# Reshaping a two-helix minibinder against HxlR

The target is the HTH-type transcriptional activator HxlR from *Streptococcus hyointestinalis*.

Target sequence: MNADYYYVDECSVRYALSILHGKWRLPIIWELTKKDKLRFGELQNNLEGISAIALSKELKALQDLKLVVRETLPSQNNYVAYTLTSLGHQLRPAIMSLGEWGEKVRQDWTDV

Starting binder, 66 residues: NVLSALSSDTKSKILEILQKIAEKIIDYAMEIYEENGGSDDVADIVDNIITTVFDIVDYVYDELNS

Co-folded model of the target and the binder:
């Protein structure tokens, strides 16, 4: 690819999926796009069915990928939270589209 | 309470140390989980350890800022 644009094809999708694989990575990022910062327990409660082991593993992976950070927020009286990095926030439009599609399917299938 | 009267600098140092300790405990618990092939008994214990460690961090934070 050159610096003027990114060519998107099937290989680009596979590369994105190699990063955003598994049951929990996209849901975790989605929760953090909706709420600027969350403690571990808040994330676990919002992600019904995730174990502490699974959440710990996925958060560590997302931190290694520089998509999530766990930090002390001095402006909030040293509140410790998981937040999206600037790179993590760049996923928001894609996740929004995927979430809208998922909501449509859920509504159509559950007749609600 | 006595903890909430501490200076902002002291509160920050306490939380920094606590979080470093928590990270080490969680890393060790995850190593035990993986070394035991994720057996159900070990998984339950490690899951409880991780949950408890984060609960303690949250409790101390809340006490410092109550």
């Amino acid at each position: 690819m050159n610096a003027d644009y990114y060519y998107v094809d099937e290989c680009s999708v596979r590369y994105a999926l190699s990063i955003l694989h598994g049951k929990w990575r996209l849901p975790i990022i989605w929760e953090l796009t909706k709420k600027d910062k969350l403690r571990f327990g808040e994330l676990q409660n919002n992600l019904e069915g995730i174990s502490a082991i699974a959440l710990s593993k996925e958060l560590k992976a997302l931190q290694d990928l520089k998509l999530v950070v766990r930090e002390t927020l001095p402006s909030q009286n040293n509140y410790v939270a998981y937040t999206l990095t600037s790179l993590g926030h760049q996923l928001r439009p894609a996740i929004m589209s995927l979430g809208e599609w998922g909501e449509k399917v859920r509504q159509d299938w559950t007749d609600v | 309470n006595v903890l909430s009267a501490l200076s902002s600098d002291t509160k920050s140092k306490i939380l920094e140390i606590l979080q470093k300790i928590a990270e080490k405990i969680i890393d060790y618990a995850m190593e035990i989980y993986e070394e035991n092939g994720g057996s159900d008994d070990v998984a339950d214990i490690v899951d409880n350890i991780i949950t408890t460690v984060f609960d303690i961090v949250d409790y101390v934070y809340d006490e410092l800022n109550s």

Every structure and every binding effect described here was computed, not measured, so whether any of these designs really binds is unknown.

## 1. Valine at 19, tryptophan at 47

The first mutant put valine in place of Gln19, on the binder's first helix, and tryptophan in place of Asp47, on its second. In the starting design, which was the first running best, Gln19 packed against the target's Val80. Asp47 hydrogen-bonded to the backbone of the target's Ala52 and Ile53 and lay against both residues.

Together, the replacements were predicted to weaken binding greatly, and the starting design stayed the running best. The model no longer settled on a placement for the binder, so there are no new contacts to read. Tryptophan is much larger than aspartate and carries no charge, which may have suited this spot badly, but the pair does not show how much each replacement contributed.

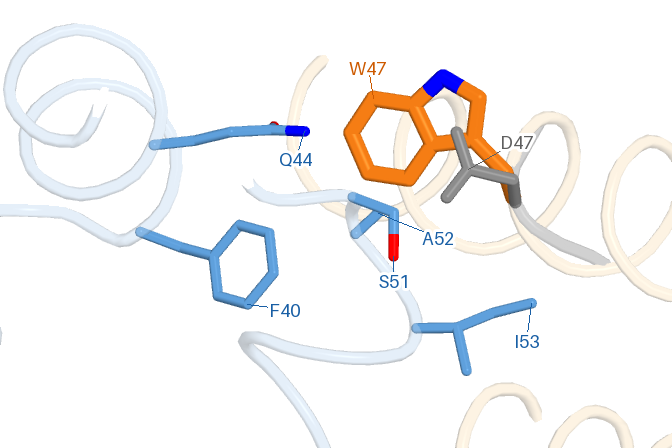
Tryptophan in place of Asp47, with the old side chain in gray, the new one in orange and the target's Phe40, Gln44, Ser51, Ala52 and Ile53 in blue. The close-ups each come from a single predicted structure, whose polar contacts are dashed; the description keeps to bonds found in a majority of the models.

## 2. Tyrosine at 50

This mutant carried tyrosine in place of Ile50, in the middle of the second helix. Ile50 nestled among the target's Phe40, Ala52, Ile53 and Ser56, a mostly oily patch.

Predicted affinity fell sharply, and the replacement was dropped. Again the model found no placement it could trust. Tyrosine is bulkier than isoleucine and ends in a polar hydroxyl, so it was probably a poor fit for a space that isoleucine had filled.

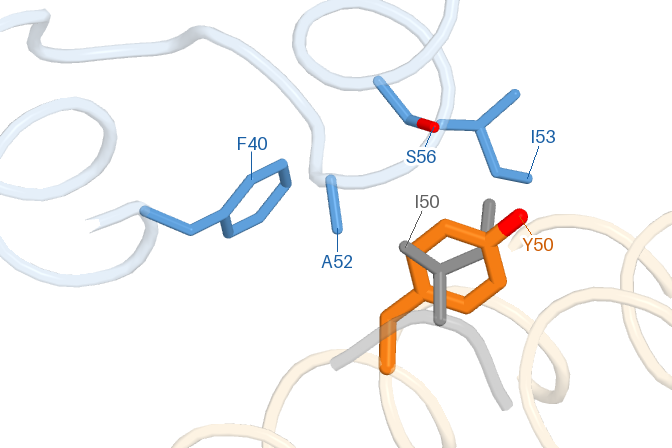
Tyrosine in place of Ile50, near the target's Phe40, Ala52, Ile53 and Ser56.

## 3. Glutamine at 12, arginine at 15

Two replacements on the first helix came next: glutamine in place of Ser12 and arginine in place of Leu15. Ser12 hydrogen-bonded to the target's Asn78, while Leu15 only grazed that same residue.

The mutant was predicted to bind less well than the running best, which did not change. Gln12 held no lasting contact with the target, and Arg15 still just brushed Asn78. Elsewhere, the binder's Glu23 formed a salt bridge with the target's Arg70, but Tyr61 lost its packing on Arg39 and its hydrogen bond to the backbone of Gln76, and Asn65 lost its hydrogen bond to Asn77. The lost hydrogen bond at position 12 may be part of the reason, though the two replacements were not separated.

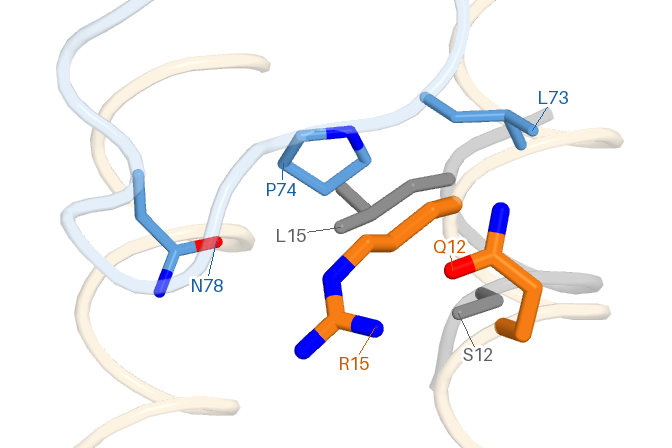
Glutamine in place of Ser12 and arginine in place of Leu15, with the target's Leu73, Pro74 and Asn78.

## 4. Alanine at 57

Here alanine stood in place of Val57, on the second helix. Val57 came only lightly into contact with the target's Arg70.

Predicted affinity hardly moved, and the running best was kept. Ala57 no longer touched the target steadily, and Tyr61 lost its packing on Arg39. Val57 had made so little contact that trimming it probably cost little.

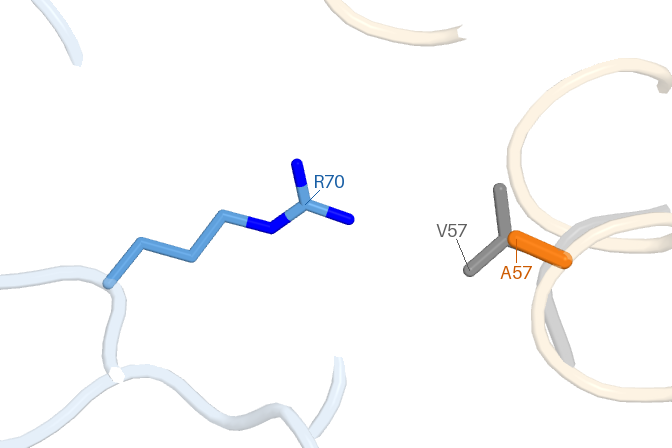
Alanine in place of Val57, beside the target's Arg70.

## 5. Histidine at 43, tyrosine at 47

This mutant combined histidine in place of Ala43 with tyrosine in place of Asp47, one helical turn further along. Ala43 only skimmed the target's Ile53. Asp47 still had its hydrogen bonds to the backbone of Ala52 and Ile53.

The pair was predicted to weaken binding by a wide margin and was not carried forward. With no dependable placement, the new side chains cannot be assigned contacts. Both are larger than the residues they replaced, so crowding is a possible cause, but this mutant alone cannot say at which position.

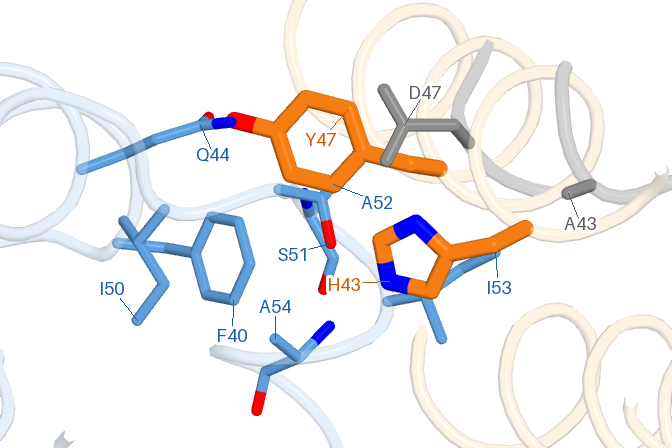
Histidine in place of Ala43 and tyrosine in place of Asp47, near the target's Ala52, Ile53 and neighboring residues.

## 6. Threonine at 30

Threonine took the place of Met30, on the first helix. Met30 packed against the target's Ile53 and the side chain of Lys57.

Binding was predicted to weaken, and Met30 was retained. Thr30 lost its hold on Ile53 and merely grazed Lys57, while Asp47 gave up its hydrogen bond to the backbone of Ala52. Threonine is shorter and more polar than methionine, which likely made it a weaker partner for oily Ile53.

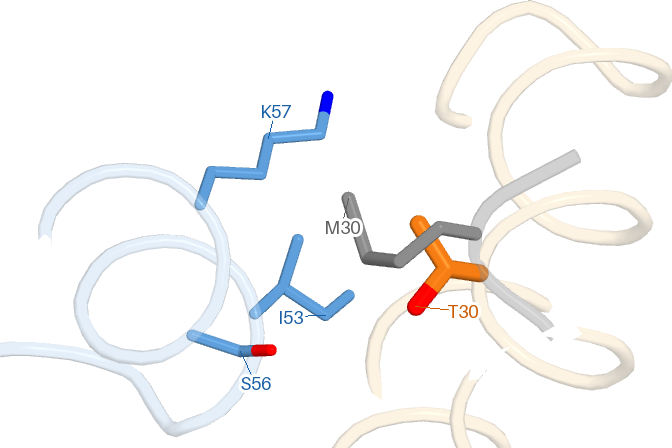
Threonine in place of Met30, near the target's Ile53, Ser56 and Lys57.

## 7. Tryptophan at 50 and 61

Two tryptophans entered the second helix, in place of Ile50 and Tyr61. Ile50 sat against Phe40, Ala52, Ile53 and Ser56 of the target. Tyr61 packed on Arg39, Asn78 and Tyr79, and hydrogen-bonded to the backbone of Gln76 and Asn77.

Predicted affinity dropped a long way, leaving the running best in place. No reliable placement emerged. Tyrosine at position 50 had already done similar harm alone, so a large aromatic there may account for much of the loss; what tryptophan did at 61 remains unclear.

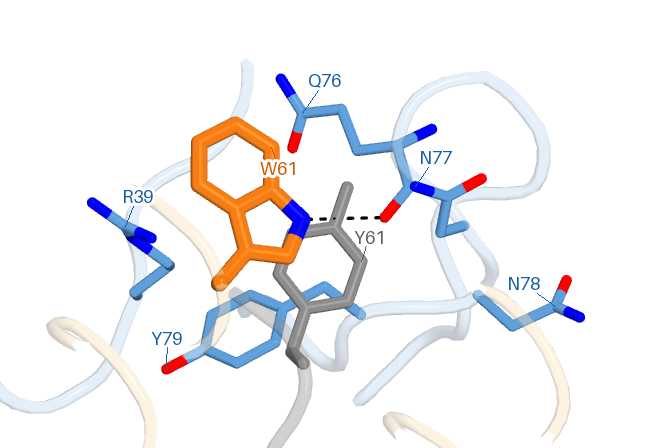
Tryptophan in place of Tyr61, with the target's Arg39, Gln76, Asn77, Asn78 and Tyr79.

## 8. Leucine at 43, serine at 65

The next mutant had leucine in place of Ala43 and serine in place of Asn65, near the end of the second helix. Ala43 made slight contact with the target's Ile53, whereas Asn65 packed on Asn77 and hydrogen-bonded to it.

The combination was predicted to weaken binding and was set aside. Leu43 reached Ile53 no better than alanine had, and Ser65 only just met Asn77. Leu15 now packed on Asn77, Glu23 paired with Arg70, and Tyr61 packed on Gln76 while losing its hydrogen bond to that residue's backbone. Serine is shorter than asparagine, which may explain the lost hydrogen bond at 65, but the drop cannot be pinned on either replacement.

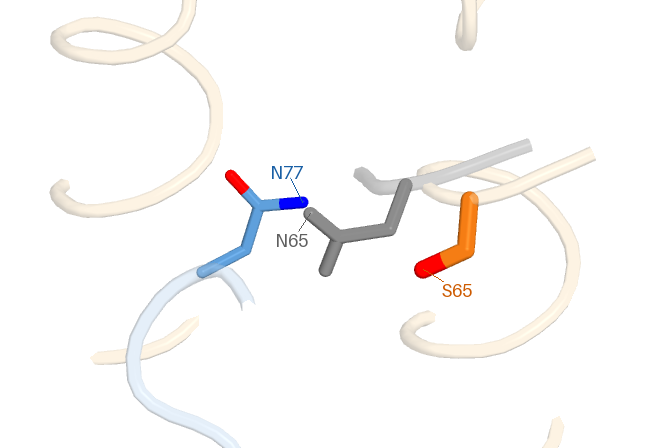
Serine in place of Asn65, beside the target's Asn77.

## 9. Tyrosine at 47 alone

This mutant tested tyrosine in place of Asp47 by itself. As before, Asp47 hydrogen-bonded to the backbone of Ala52 and Ile53 and packed against both.

The single replacement was predicted to weaken binding greatly, so Asp47 stayed. The model could not place the mutant with confidence. Tyrosine at 47 was therefore enough for a large predicted loss without histidine at 43. Its greater size and missing negative charge are the likely problems, and both also apply to tryptophan.

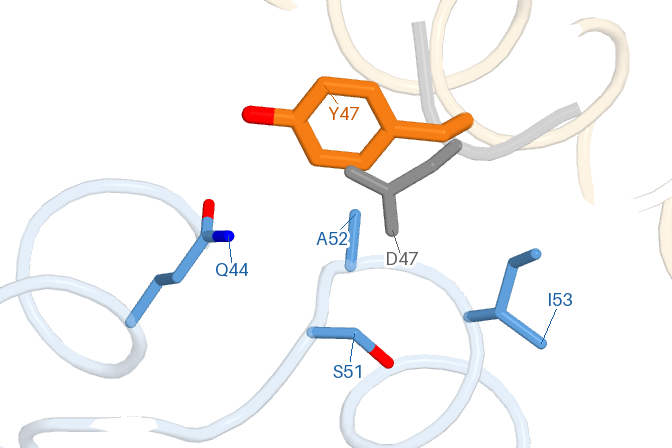
Tyrosine in place of Asp47, near the target's Gln44, Ser51, Ala52 and Ile53.

## 10. Threonine at 26

Threonine replaced Ile26, on the first helix. Ile26 lay at the edge of the interface, just touching the target's Ser56.

Predicted affinity rose, and this mutant became the running best. Thr26 touched Ser56 as lightly as isoleucine had. Further off, Lys11 packed on Asn77 and Glu23 packed on Arg70 and formed a salt bridge with it, while Tyr61 lost its hydrogen bond to the backbone of Gln76 and Asp62 lost its salt bridge with Arg39. The contacts do not clearly explain the gain: the pairing of Glu23 with Arg70 had also appeared in weaker mutants.

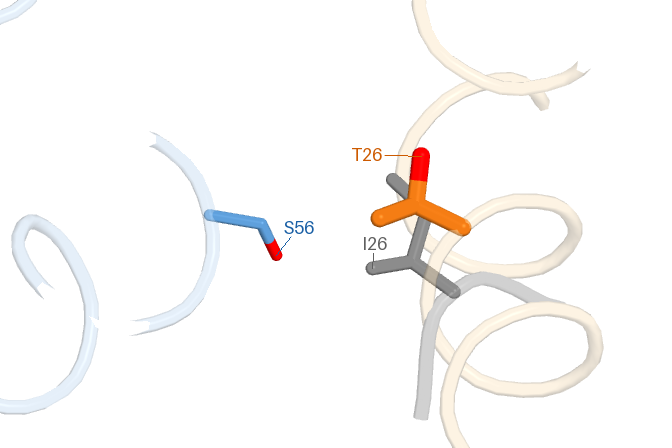
Threonine in place of Ile26, beside the target's Ser56.

## 11. Lysine at 15, glutamate at 58

Built on Thr26, this mutant had lysine in place of Leu15 and glutamate in place of Asp58. Leu15 lightly touched the target's Asn77, Asn78 and Val80, and Asp58 formed a salt bridge with Arg39.

Predicted affinity fell steeply, and the running best held. Lys15 no longer reached Val80. Glu58 packed on Arg39 and hydrogen-bonded to the backbone of Gly41, while Asp62 took over the salt bridge with Arg39 and Tyr61 packed on Val80. Lys11 lost its packing on Asn77, and Thr51 its hydrogen bond to Gln44. A charged lysine is a poor substitute for an oily leucine beside Val80, which may have contributed, but the contacts do not account for so large a drop.

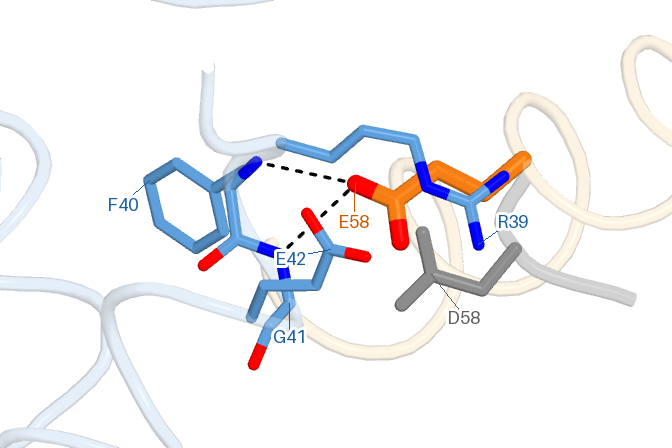
Glutamate in place of Asp58, near the target's Arg39, Phe40, Gly41 and Glu42.

## 12. Leucine at 30

Position 30 was changed again, this time to leucine in place of Met30. The methionine still packed on the target's Ile53 and Lys57.

The replacement was predicted to strengthen binding and was carried forward. Leu30 kept its packing on Ile53 but not on Lys57. Leucine, unlike threonine, is fully oily and so still suits Ile53; why it should do better than methionine is not evident from the contacts.

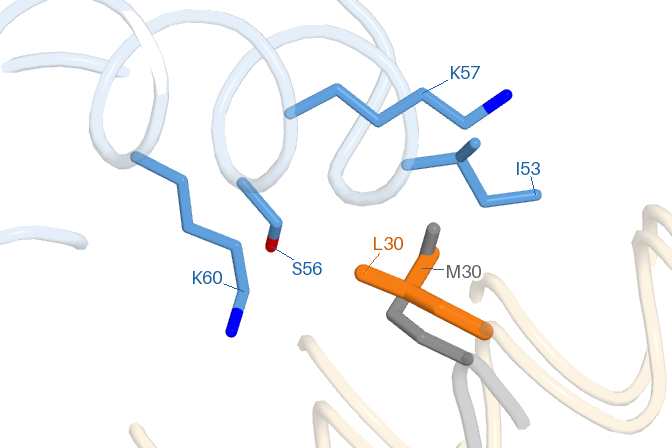
Leucine in place of Met30, near the target's Ile53, Ser56, Lys57 and Lys60.

## 13. Glycine at 54

Glycine went in place of Phe54, on the second helix. Phe54 packed its aromatic ring on the target's Phe40.

A large loss of binding was predicted, and Phe54 was kept. The model gave no trustworthy placement. Glycine has no side chain to offer Phe40, so losing that aromatic contact is a likely cause.

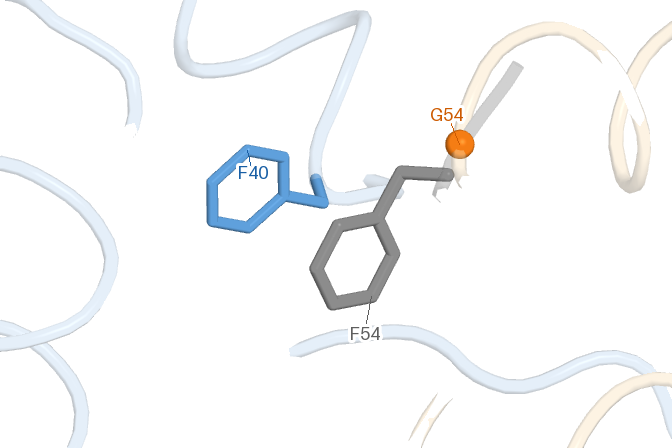
Glycine in place of Phe54, beside the target's Phe40.

## 14. Glutamate at 8, aspartate at 34

This mutant placed glutamate where Ser8 had been, near the start of the first helix, and aspartate in place of Glu34, near its end. Ser8 just brushed the target's Asn78. Glu34 held a salt bridge with Lys57.

Predicted affinity improved, and both replacements joined the running best. Glu8 hydrogen-bonded to Asn77, and Asp34 preserved the salt bridge with Lys57. Ser12 and Asn65 also gained hydrogen bonds to Asn77, though Asp47 lost the one to the backbone of Ile53. The longer, polar side chain at 8 may have helped by reaching Asn77, but neither replacement was tried alone.

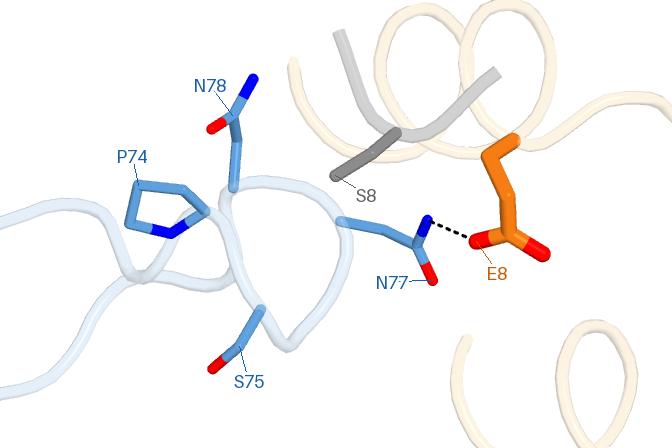
Glutamate in place of Ser8, near the target's Pro74, Ser75, Asn77 and Asn78.

## 15. Alanine at 19

Alanine now stood in place of Gln19. In the running best, Gln19 hydrogen-bonded to the backbone of the target's Asn78 and Val80 and packed on Tyr79 and Val80.

The mutant was predicted to bind far less well, and Gln19 remained. Ala19 still packed on Val80, but nothing more. Glu8 and Ser12 lost their hydrogen bonds to Asn77, and Lys11 its packing there. Asp47 regained its hydrogen bond to the backbone of Ile53, and Tyr61 packed on Arg39 and Asn77. Alanine's side chain cannot hydrogen-bond, so losing glutamine's polar grip on the backbone probably mattered.

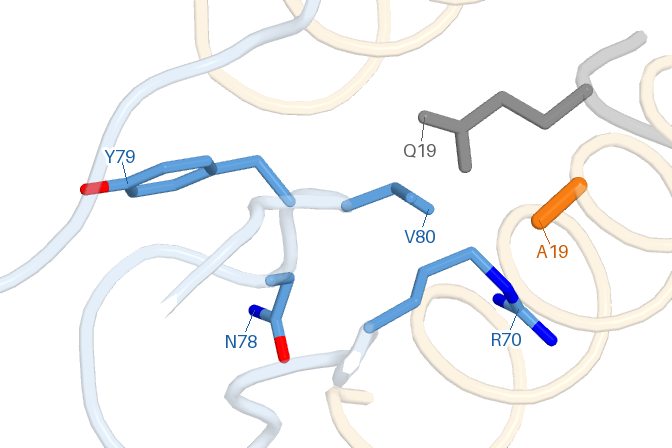
Alanine in place of Gln19, near the target's Arg70, Asn78, Tyr79 and Val80.

## 16. Methionine at 15, alanine at 61

Methionine replaced Leu15 and alanine replaced Tyr61. Leu15 packed on the target's Asn77 and Tyr79, and Tyr61 on Gln76 and Tyr79.

Predicted affinity stayed about level, so the running best was not replaced. The binder shifted on the target. Met15 packed on Thr72 and Asn78, and Ala61 still met Tyr79. Hydrogen bonds from Glu8 and Ser12 to Asn77 disappeared, as did Lys11's packing there, while Asp47 bonded to the backbone of Ile53, Val57 packed on Val80 and Asp62 hydrogen-bonded to Tyr79. The new contacts may have offset the lost ones, with methionine keeping position 15 oily.

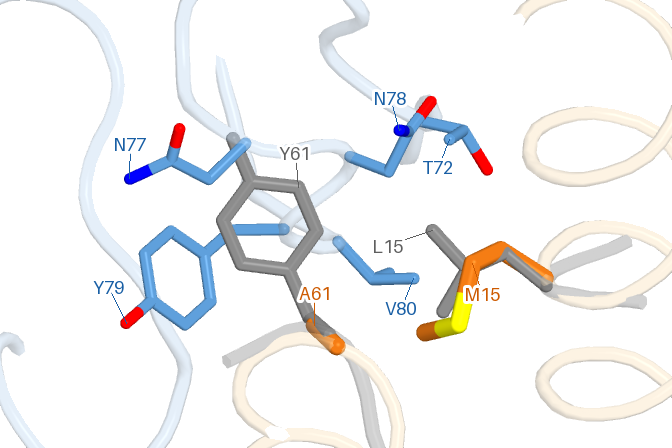
Methionine in place of Leu15 and alanine in place of Tyr61, with the old binder laid onto the new pose near the target's Thr72, Asn77, Asn78, Tyr79 and Val80.

## 17. Asparagine at 37

The last mutant had asparagine in place of Gly37, in the loop between the helices. Gly37 made no steady contact with the target.

No real change in binding was predicted, and the running best stood. Asn37 did not touch the target steadily either, which fits the flat result.

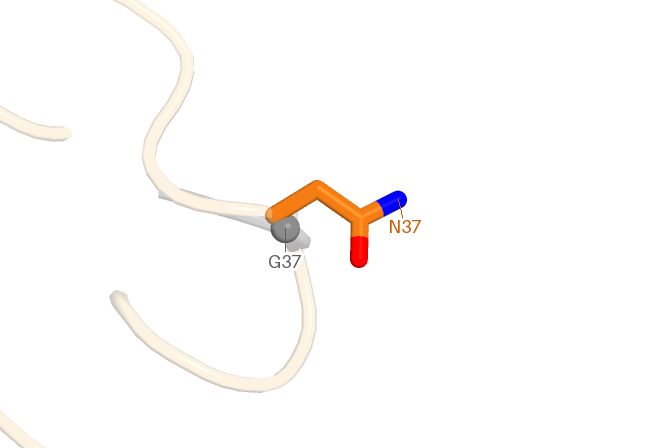
Asparagine in place of Gly37, with no target residue close enough to be drawn.

## The final design

The overall best was the mutant from section 14, which carries Glu8, Thr26, Leu30 and Asp34. It is predicted to bind much more strongly than the starting design.

Final binder: NVLSALSEDTKSKILEILQKIAEKITDYALEIYDENGGSDDVADIVDNIITTVFDIVDYVYDELNS

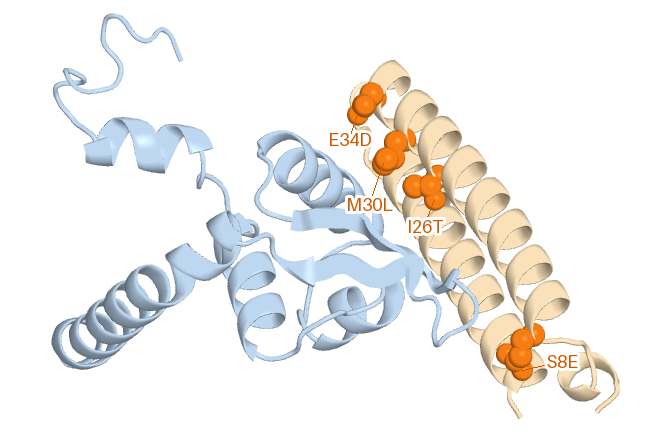
The whole final complex, with the target in pale blue, the binder in pale orange and the side chains that differ from the start as orange spheres.

## What this target wants from a binder

The predictions favor an oily center. Position 50 wants a side chain like isoleucine against the target's Phe40, Ala52 and Ile53, and large aromatics there went with heavy predicted losses. Position 30 wants an oily residue facing Ile53, with leucine favored over methionine and threonine disfavored. Position 54 needs real bulk on Phe40: phenylalanine served, and glycine did not.

Around that center, specific polar contacts appear to matter. Asp47 should stay small and acidic beside Ala52 and Ile53, since tyrosine alone was predicted to be very costly. Gln19 should keep its hydrogen bonds to the backbone of Asn78 and Val80. Near Asn77, polar side chains at 8, 12 and 65 look useful, though their replacements were never tested alone. Acidic residues at 23, 27 and 34 pair with the target's basic Arg70, Lys60 and Lys57, which makes sense by charge, but no mutant removed that charge.

Some advice is looser. Position 15 seems to prefer an oily residue, as lysine and arginine appeared only in weaker mutants, each alongside another replacement. Tyr61 may be negotiable, since alanine there, together with Met15, left predicted affinity about level. Positions 37 and 57 tolerated the changes tried. Threonine at 26 is favored, for reasons the contacts leave open.